# An antibody Fv against a Stentor UBC core domain

Target, a UBC core domain-containing protein from Stentor coeruleus: MRSRACRRLEKELVQIKRDHSSFEVIPSEDEELKWRVIFSAPEDCIYTGEKYALNFTFDDTYPVESPEVVFVGKPPVHEHVYSNGFICLSSLHSGWRPSFTVASTVLSIISMLASAKNKKKPKDDKEVVRTTKGQRSKDQSWEFHDETC

Starting Fv: VH: DVQLQESGPSLVKPSQTLSLTCSVTGDPRLVKELSWIRKFPGNRLEYMGYVNPINIKYYNPSLKSRISITRDTSKNQYYLDLNSVTTEDTATYYCANKHFNYWGQGTLVTVSA VL: DIVLTQSPATLSVTPGNSVSLSCRASQSIDLGLHWYQQKSHESPRLLIKAADILNSGIPSRFSGSGSGTDFTLSINSVETEDFGMYFCQQRYGSVLTFGGGTKLEIK

Modelled complex:
């Protein structure tokens, strides 16, 4: 609660509830610095009517370093989203800036989904999922609601 | 807990390719991306690049034409190839995880005729 | 590339006294500076994350401060195991660089 990351996330939660009431943010009860964010697909896109869940994992250097962000449950079928939930988006990696927020990250993902014209997996999906199997399984086992996915 | 260990030749001739292996034992989830760093004589450290779980790679621009970082997760191994080496590539080479809280012990590679 | 300049190059201290090590960045890196210790024949050891966050398992006599371009590592009451090299490193973007190091030695 006293860390810089915790104080920043407390402020962000207030701002999301005020400015992005359509996002459902579920902080973990048992693990500090983990959030579940549930959002609806944007209107007028090939995903309209669908809901998605993201797991955000922060460390105590947040927002200096990016959060880890993965889809949980059933991820969207998208050319930048692997079937294990991993997301190929530069703002989550080399393009991260400390001024970015959970809200801006969710909006970037929404924008990515809104621009898709076809439901296609990445060409290397099977290879990446196979080679990352051990690294992903623990991140997906933590959740309040992931058992429905 | 995870342990990282570098292995490879200690002597490489100029113009050859330096090839190193980083072996991972323990919990592989603690290696979220694998970085290579080298320390020159005189204590100068240089970040070389990384590879992450979805095969995204970053190379230091100063090395970009010569460097390749790859992995084999079935063996829990990561590889560094540095082409066309010169004596200026003599250094101790380290692998480290994303947060740099786990490092290998380092391996000295000397480039000499 | 962001250049990190550490000063002094060498700092001699009697155990029990306190010291401060400086790292200056060539441009603002906000809080994106990290501190490492490296003793002879050992791998670097992460001390301080993101300017002022003490890494797990590091003694509380170590602390960090600063933001923007000027950063300080402080060691309160230096102990004999603290002698060695200290490096700063920036993680502001994808291009990571290290400072030239400060050698902490017994006076």
């Amino acid at each position: 609660m006293r860390s810089r990351a915790c104080r920043r996330l407390e402020k962000e939660l207030v701002q999301i509830k005020r400015d992005h009431s359509s996002f459902e943010v579920i902080p973990s009860e048992d693990e500090e610095l983990k959030w579940r964010v549930i959002f609806s697909a944007p209107e007028d896109c090939i995903y309209t009517g669908e809901k998605y869940a993201l797991n955000f994992t922060f460390d105590d250097t947040y927002p200096v370093e990016s959060p880890e962000v993965v889809f949980v449950g059933k991820p969207p079928v998208h050319e930048h989203v692997y079937s294990n939930g991993f997301i190929c988006l530069s703002s989550l990696h080399s393009g991260w800036r400390p001024s970015f927020t959970v809200a801006s990250t969710v909006l970037s993902i929404i924008s990515m989904l809104a621009s898709a014209k076809n439901k296609k997996k990445p060409k290397d999906d099977k290879e990446v999922v196979r080679t990352t199997k051990g690294q992903r399984s623990k991140d997906q086992s933590w959740e309040f609601h992931d058992e429905t996915c | 807990d995870v342990q990282l260990q570098e292995s490879g030749p200690s002597l490489v001739k100029p113009s050859q390719t330096l090839s190193l292996t980083c072996s991972v034992t323990g919990d592989p989830r603690l290696v979220k991306e694998l970085s290579w760093i080298r320390k020159f004589p005189g204590n100068r450290l240089e970040y070389m690049g990384y590879v992450n779980p979805i095969n995204i790679k970053y190379y230091n621009p100063s090395l970009k034409s010569r460097i390749s970082i790859t992995r084999d997760t079935s063996k829990n191994q990561y590889y560094l190839d540095l082409n066309s080496v010169t004596t200026e590539d003599t250094a101790t080479y380290y692998c480290a995880n994303k947060h740099f809280n786990y490092w290998g012990q380092g391996t000295l590679v000397t480039v000499s005729a | 590339d962001i250049v990190l300049t550490q000063s002094p190059a060498t700092l001699s201290v009697t155990p029990g006294n306190s010291v401060s090590l400086s790292c200056r960045a060539s441009q603002s890196i906000d809080l994106g500076l990290h501190w490492y210790q490296q003793k002879s024949h050992e791998s670097p050891r992460l001390l301080i994350k993101a300017a002022d966050i003490l890494n797990s398992g590091i003694p509380s006599r170590f602390s960090g401060s600063g933001s923007g371009t000027d950063f300080t590592l402080s060691i309160n009451s230096v102990e004999t195991e603290d002698f060695g090299m200290y490096f700063c490193q920036q993680r502001y973007g994808s291009v990571l660089t290290f400072g030239g190091g400060t050698k902490l030695e017994i006076k």

The site is mostly loops. The light chain meets target D60, T61, V64, E65 and helical R4. The heavy chain meets target Y82, F86, C88, Q135 and helical V128 and T131.

Binder residues are marked heavy or light and numbered sequentially along each chain. All structures and outcomes here are computed, not measured. Each variant is built on the incumbent, the best design so far.

## Variant 1

After heavy V to D at position 31, K to N at 32 and I to L at 54, with light A to Y at 50, predicted binding falls. No reliable pose emerges. Heavy I54 rests against target Y82, F86, C88 and V128 in the incumbent, while light A50 lies against T61 and V64. Tyrosine may be too bulky there.

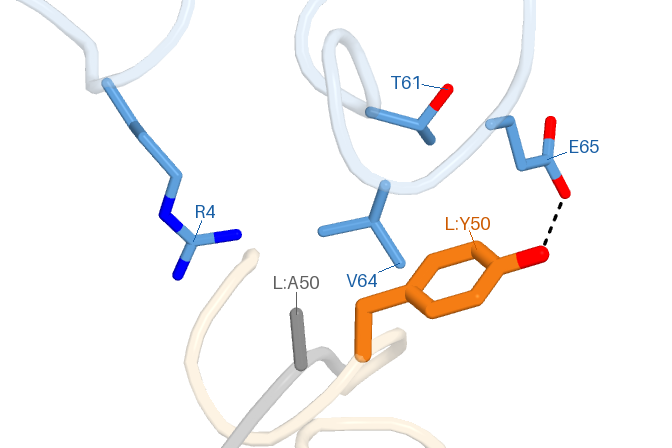
Light A to Y at 50 near target R4, T61 and V64, with the old side chain gray, the new orange and the target blue. Here and below, any dashes link polar atoms that lie close in one sampled model; a bond that most other predictions lack is treated as absent in the text.

## Variant 2

With light D to T at position 30 and I to L at 53, the modelled Fv seems a weaker binder. Its placement is uncertain. Light D30 only grazes target P98, whereas I53 lies against D60 and T61, where side-chain shape may matter.

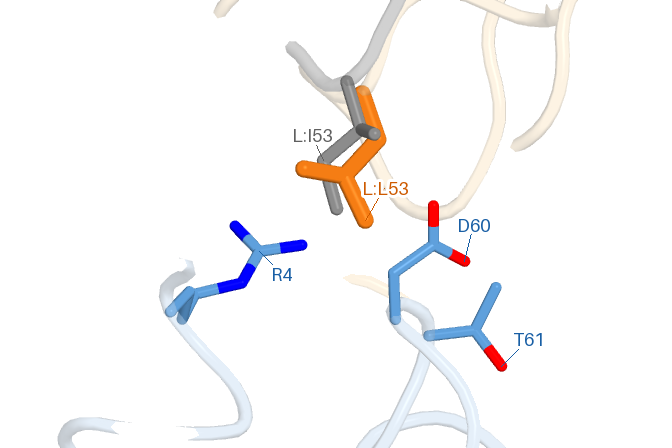
Light I to L at 53 beside target R4, D60 and T61.

## Variant 3

The binder bearing light L to G at position 31 and R to K at 91 is predicted to underperform the incumbent. No pose is convincing. Glycine removes the side chain that leans on target R4, and lysine, though positive, may not reproduce arginine's salt bridge to E65.

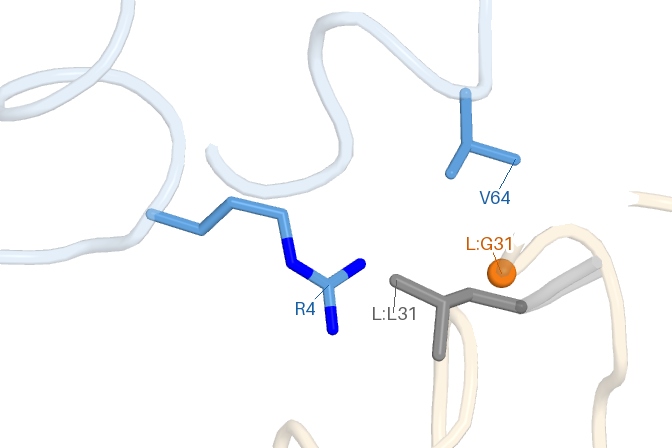
Light L to G at 31 beside target R4 and V64.

## Variant 4

With heavy P to Q at position 28, light H to L at 34 and light K to R at 49, the computed complex weakens. Its geometry is unresolved. Only light K49 starts with a substantial contact, a salt bridge to target D60, so preserving charge may not suffice.

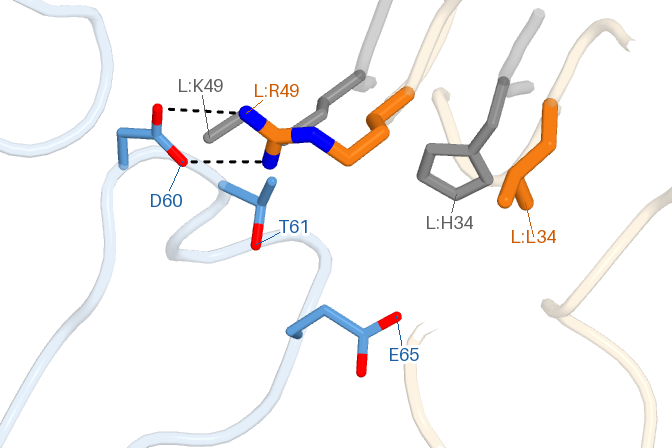
Light K to R at 49 and H to L at 34 near target D60, T61 and E65.

## Variant 5

Following heavy V to I at position 31, heavy I to N at 54 and light L to I at 31, predicted affinity drops. The model cannot settle on a pose. Polar asparagine plausibly suits the largely nonpolar patch around target F86 less well than isoleucine.

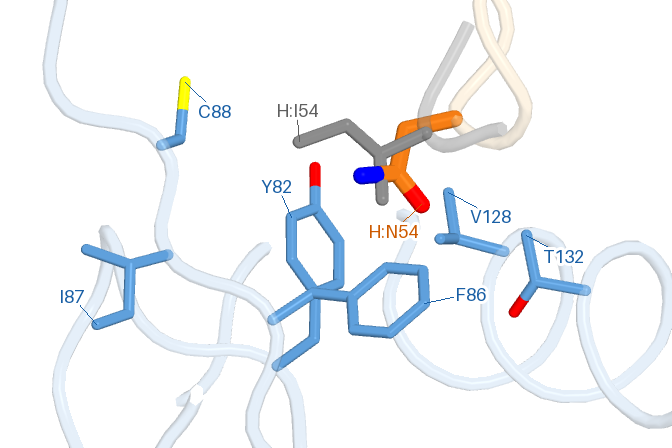
Heavy I to N at 54, overlaid on the earlier pose, near target Y82, F86, C88 and V128.

## Variant 6

Per the model, binding after heavy K to R at position 32, heavy H to Q at 99 and light I to V at 53 moves downward. Placement is again doubtful. Both heavy residues start with little contact, while the shorter light valine may cover target D60 and T61 less well.

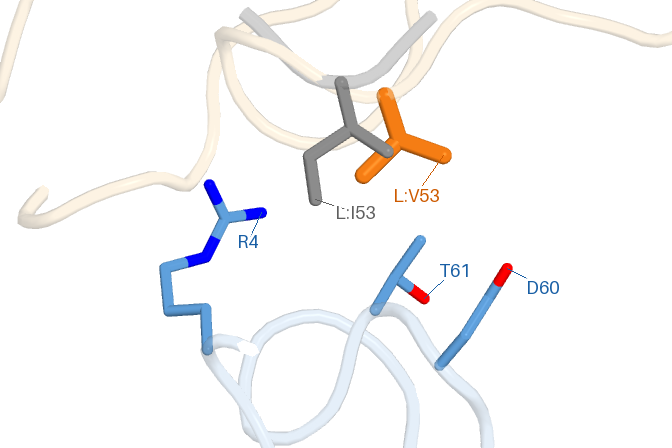
Light I to V at 53 beside target R4, D60 and T61.

## Variant 7

Carrying heavy N to Y at position 52 and P to Y at 53, plus light L to D at 31 and D to Y at 52, the modelled Fv appears to bind less well. It has no dependable pose. Both light changes replace partners of target R4, and the adjacent heavy tyrosines may crowd the interface.

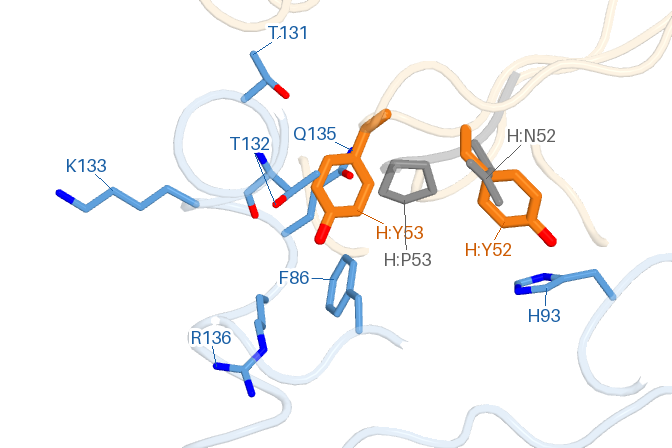
Heavy N to Y at 52 and P to Y at 53, overlaid on the earlier pose, near target F86, H93 and T132.

## Variant 8

The binder with light L to N at position 31, K to N at 49 and S to R at 94 trails the incumbent in prediction. Its orientation is unclear. The asparagines give up a nonpolar partner for target R4 and the charge opposite D60, either of which could matter.

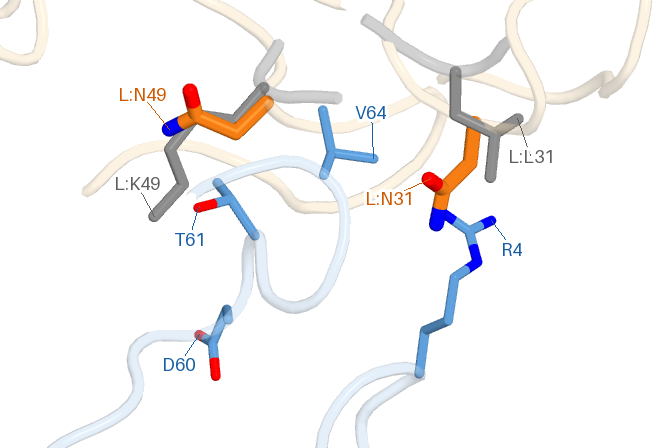
Light L to N at 31 and K to N at 49 near target R4, D60 and T61.

## Variant 9

With heavy R to I at position 29, E to Q at 33 and Y to N at 58, plus light G to A at 32, the computed complex strengthens. All four changes carry forward.

Heavy I29 rests on target Q135 as arginine did, so charge seems unnecessary there. Heavy Q33 makes no lasting contact, heavy N58 brushes target S94, and light A32 still only grazes V64. The pose shifts and light D30 settles against target P98. Better overall seating may explain the gain.

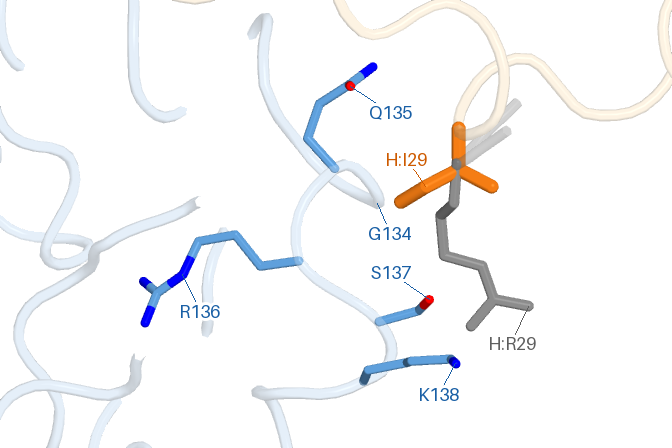
Heavy R to I at 29 near target G134, Q135 and R136.

## Variant 10

After heavy N to L at position 55 and light D to G at 30, predicted affinity declines. The leucine, replacing a residue without stable contacts, only skims target W142 and F144. Glycine abandons target P98, and light I53 leaves D60. The marginal nonpolar contact apparently fails to compensate.

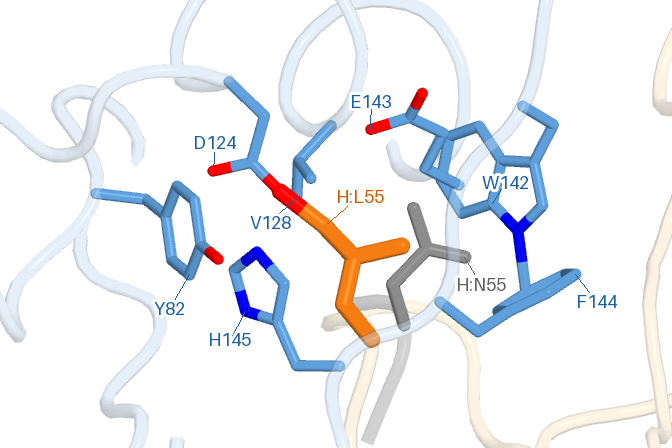
Heavy N to L at 55 near target D124, W142 and F144.

## Variant 11

Per the model, binding after heavy P to H at position 53 and light S to Q at 94 moves upward. This becomes the incumbent.

Proline only brushes target T131 and T132, whereas histidine lies against F86 and T132, its flat, polar ring plausibly suiting both. Light 94 remains peripheral. The pose shifts, and target Q135 gains hydrogen bonds to the backbones of heavy I29 and V31 and, through its own backbone, to heavy K32. These may outweigh light I53 leaving target D60.

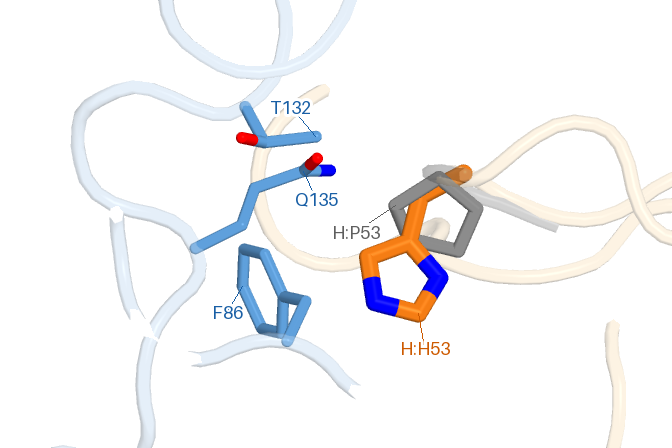
Heavy P to H at 53 beside target F86, T132 and Q135.

## Variant 12

With heavy I to E at position 29, heavy Y to D at 50 and light I to Y at 53, the modelled Fv seems a far weaker binder. Heavy E29 keeps the backbone hydrogen bond to target Q135 but loses the packing. Heavy D50 forfeits tyrosine's packing on target S94 and its hydrogen bond to that backbone. Light Y53 gains a hydrogen bond to target D60, apparently too little to offset these losses.

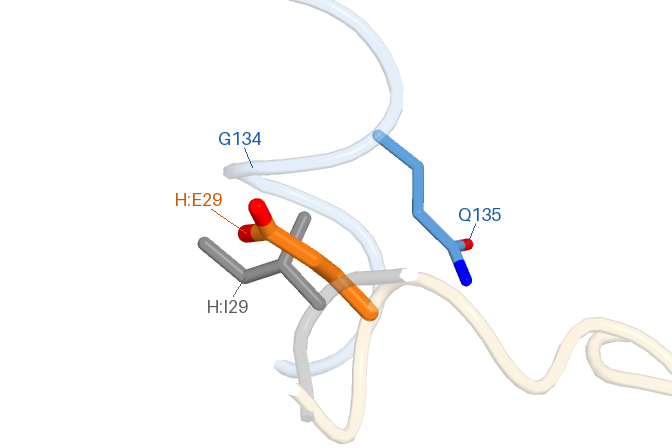
Heavy I to E at 29 beside target G134 and Q135.

## Variant 13

The binder bearing heavy V to I at position 31, light D to S at 52 and light N to E at 55 is predicted to outperform the incumbent. It takes over.

Heavy I31 keeps the backbone bond to target Q135, and light 55 stays uninvolved. Light S52 hydrogen-bonds to target R4 in place of a salt bridge, while light I53 gains packing on R4. That salt bridge thus seems dispensable, though the contacts do not single out a cause for the gain.

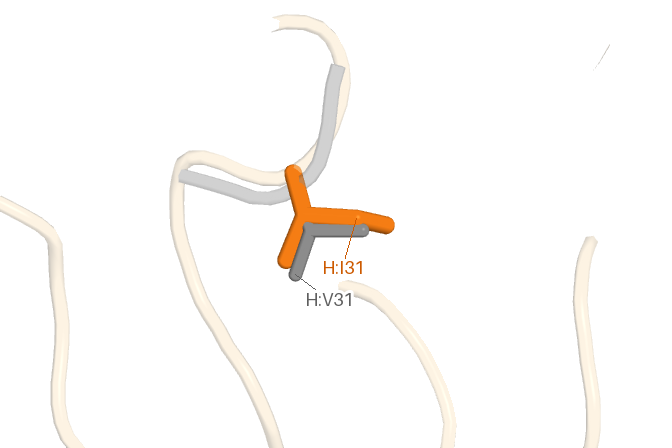
Heavy V to I at 31, with no target residue near enough to draw.

## Variant 14

With heavy K to L at position 32, N to Q at 52 and H to Q at 53, the computed complex weakens sharply. Leucine cannot keep lysine's salt bridge to target E68 or its hydrogen bond to Q135. Heavy Q52 loses the hydrogen bond to target H93, and heavy Q53 leaves F86 and T132. The pose shifts, and heavy I29 and I31 also release Q135, suggesting interdependent contacts.

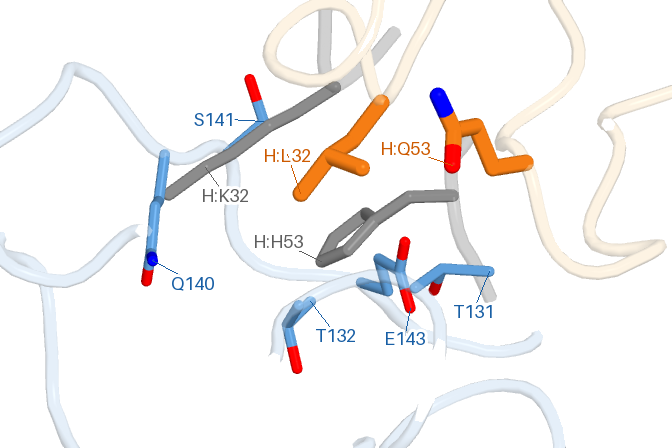
Heavy H to Q at 53 and K to L at 32 near target T131, T132 and Q140, with the old binder overlaid on the new pose.

## Variant 15

After heavy F to M at position 100, heavy N to S at 101 and light Q to S at 94, predicted affinity is about unchanged. The incumbent stays. Neither heavy position engages the target, and either light residue only grazes target S94. This hints that the histidine mattered more in variant 11.

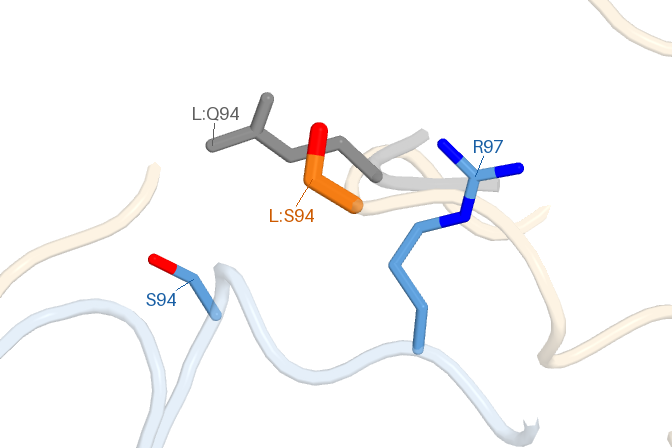
Light Q to S at 94 near target S94 and R97.

## What the predictions favor

The best design is variant 13, which accumulates the changes of variants 9, 11 and 13. It has a confidently modelled interface and far better predicted binding than the start.

Final Fv: VH: DVQLQESGPSLVKPSQTLSLTCSVTGDPILIKQLSWIRKFPGNRLEYMGYVNHINIKNYNPSLKSRISITRDTSKNQYYLDLNSVTTEDTATYYCANKHFNYWGQGTLVTVSA VL: DIVLTQSPATLSVTPGNSVSLSCRASQSIDLALHWYQQKSHESPRLLIKAASILESGIPSRFSGSGSGTDFTLSINSVETEDFGMYFCQQRYGQVLTFGGGTKLEIK

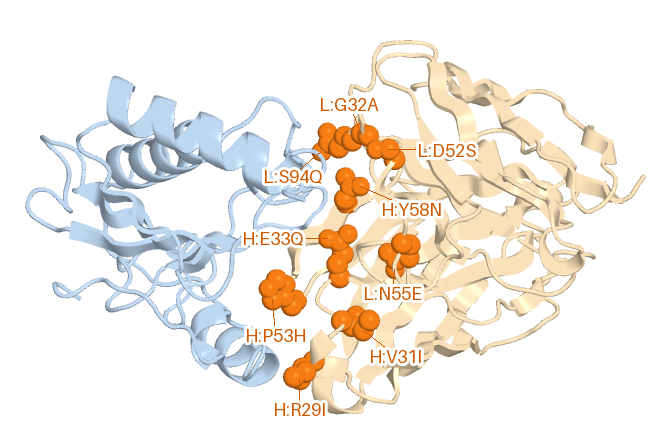
The final complex, target pale blue and binder pale orange, with side chains differing from the start as orange spheres.

Because changes always come in groups, individual preferences are inferences. On the heavy chain, the predictions favor isoleucine at 54 against target Y82, F86, C88 and V128, with histidine at 53 against F86 and T132. The backbone at 29 and 31 holds target Q135, aided by lysine at 32, which also pairs with E68. Tyrosine at 50 and asparagines at 52 and 55 supply hydrogen bonds to target S94, H93 and D124, respectively.

On the light chain, they favor K49 and R91 opposite target D60 and E65, small alanines at 32 and 50 beside V64, and L31, S52 and I53 around R4.

They disfavor acids at heavy 29 and 50, loss of the charge at heavy 32 or the ring at heavy 53, and glycine at light 30 or 31. Even conservative replacements at heavy 54 and light 31, 49, 53 and 91 appear only in variants with weaker predicted binding.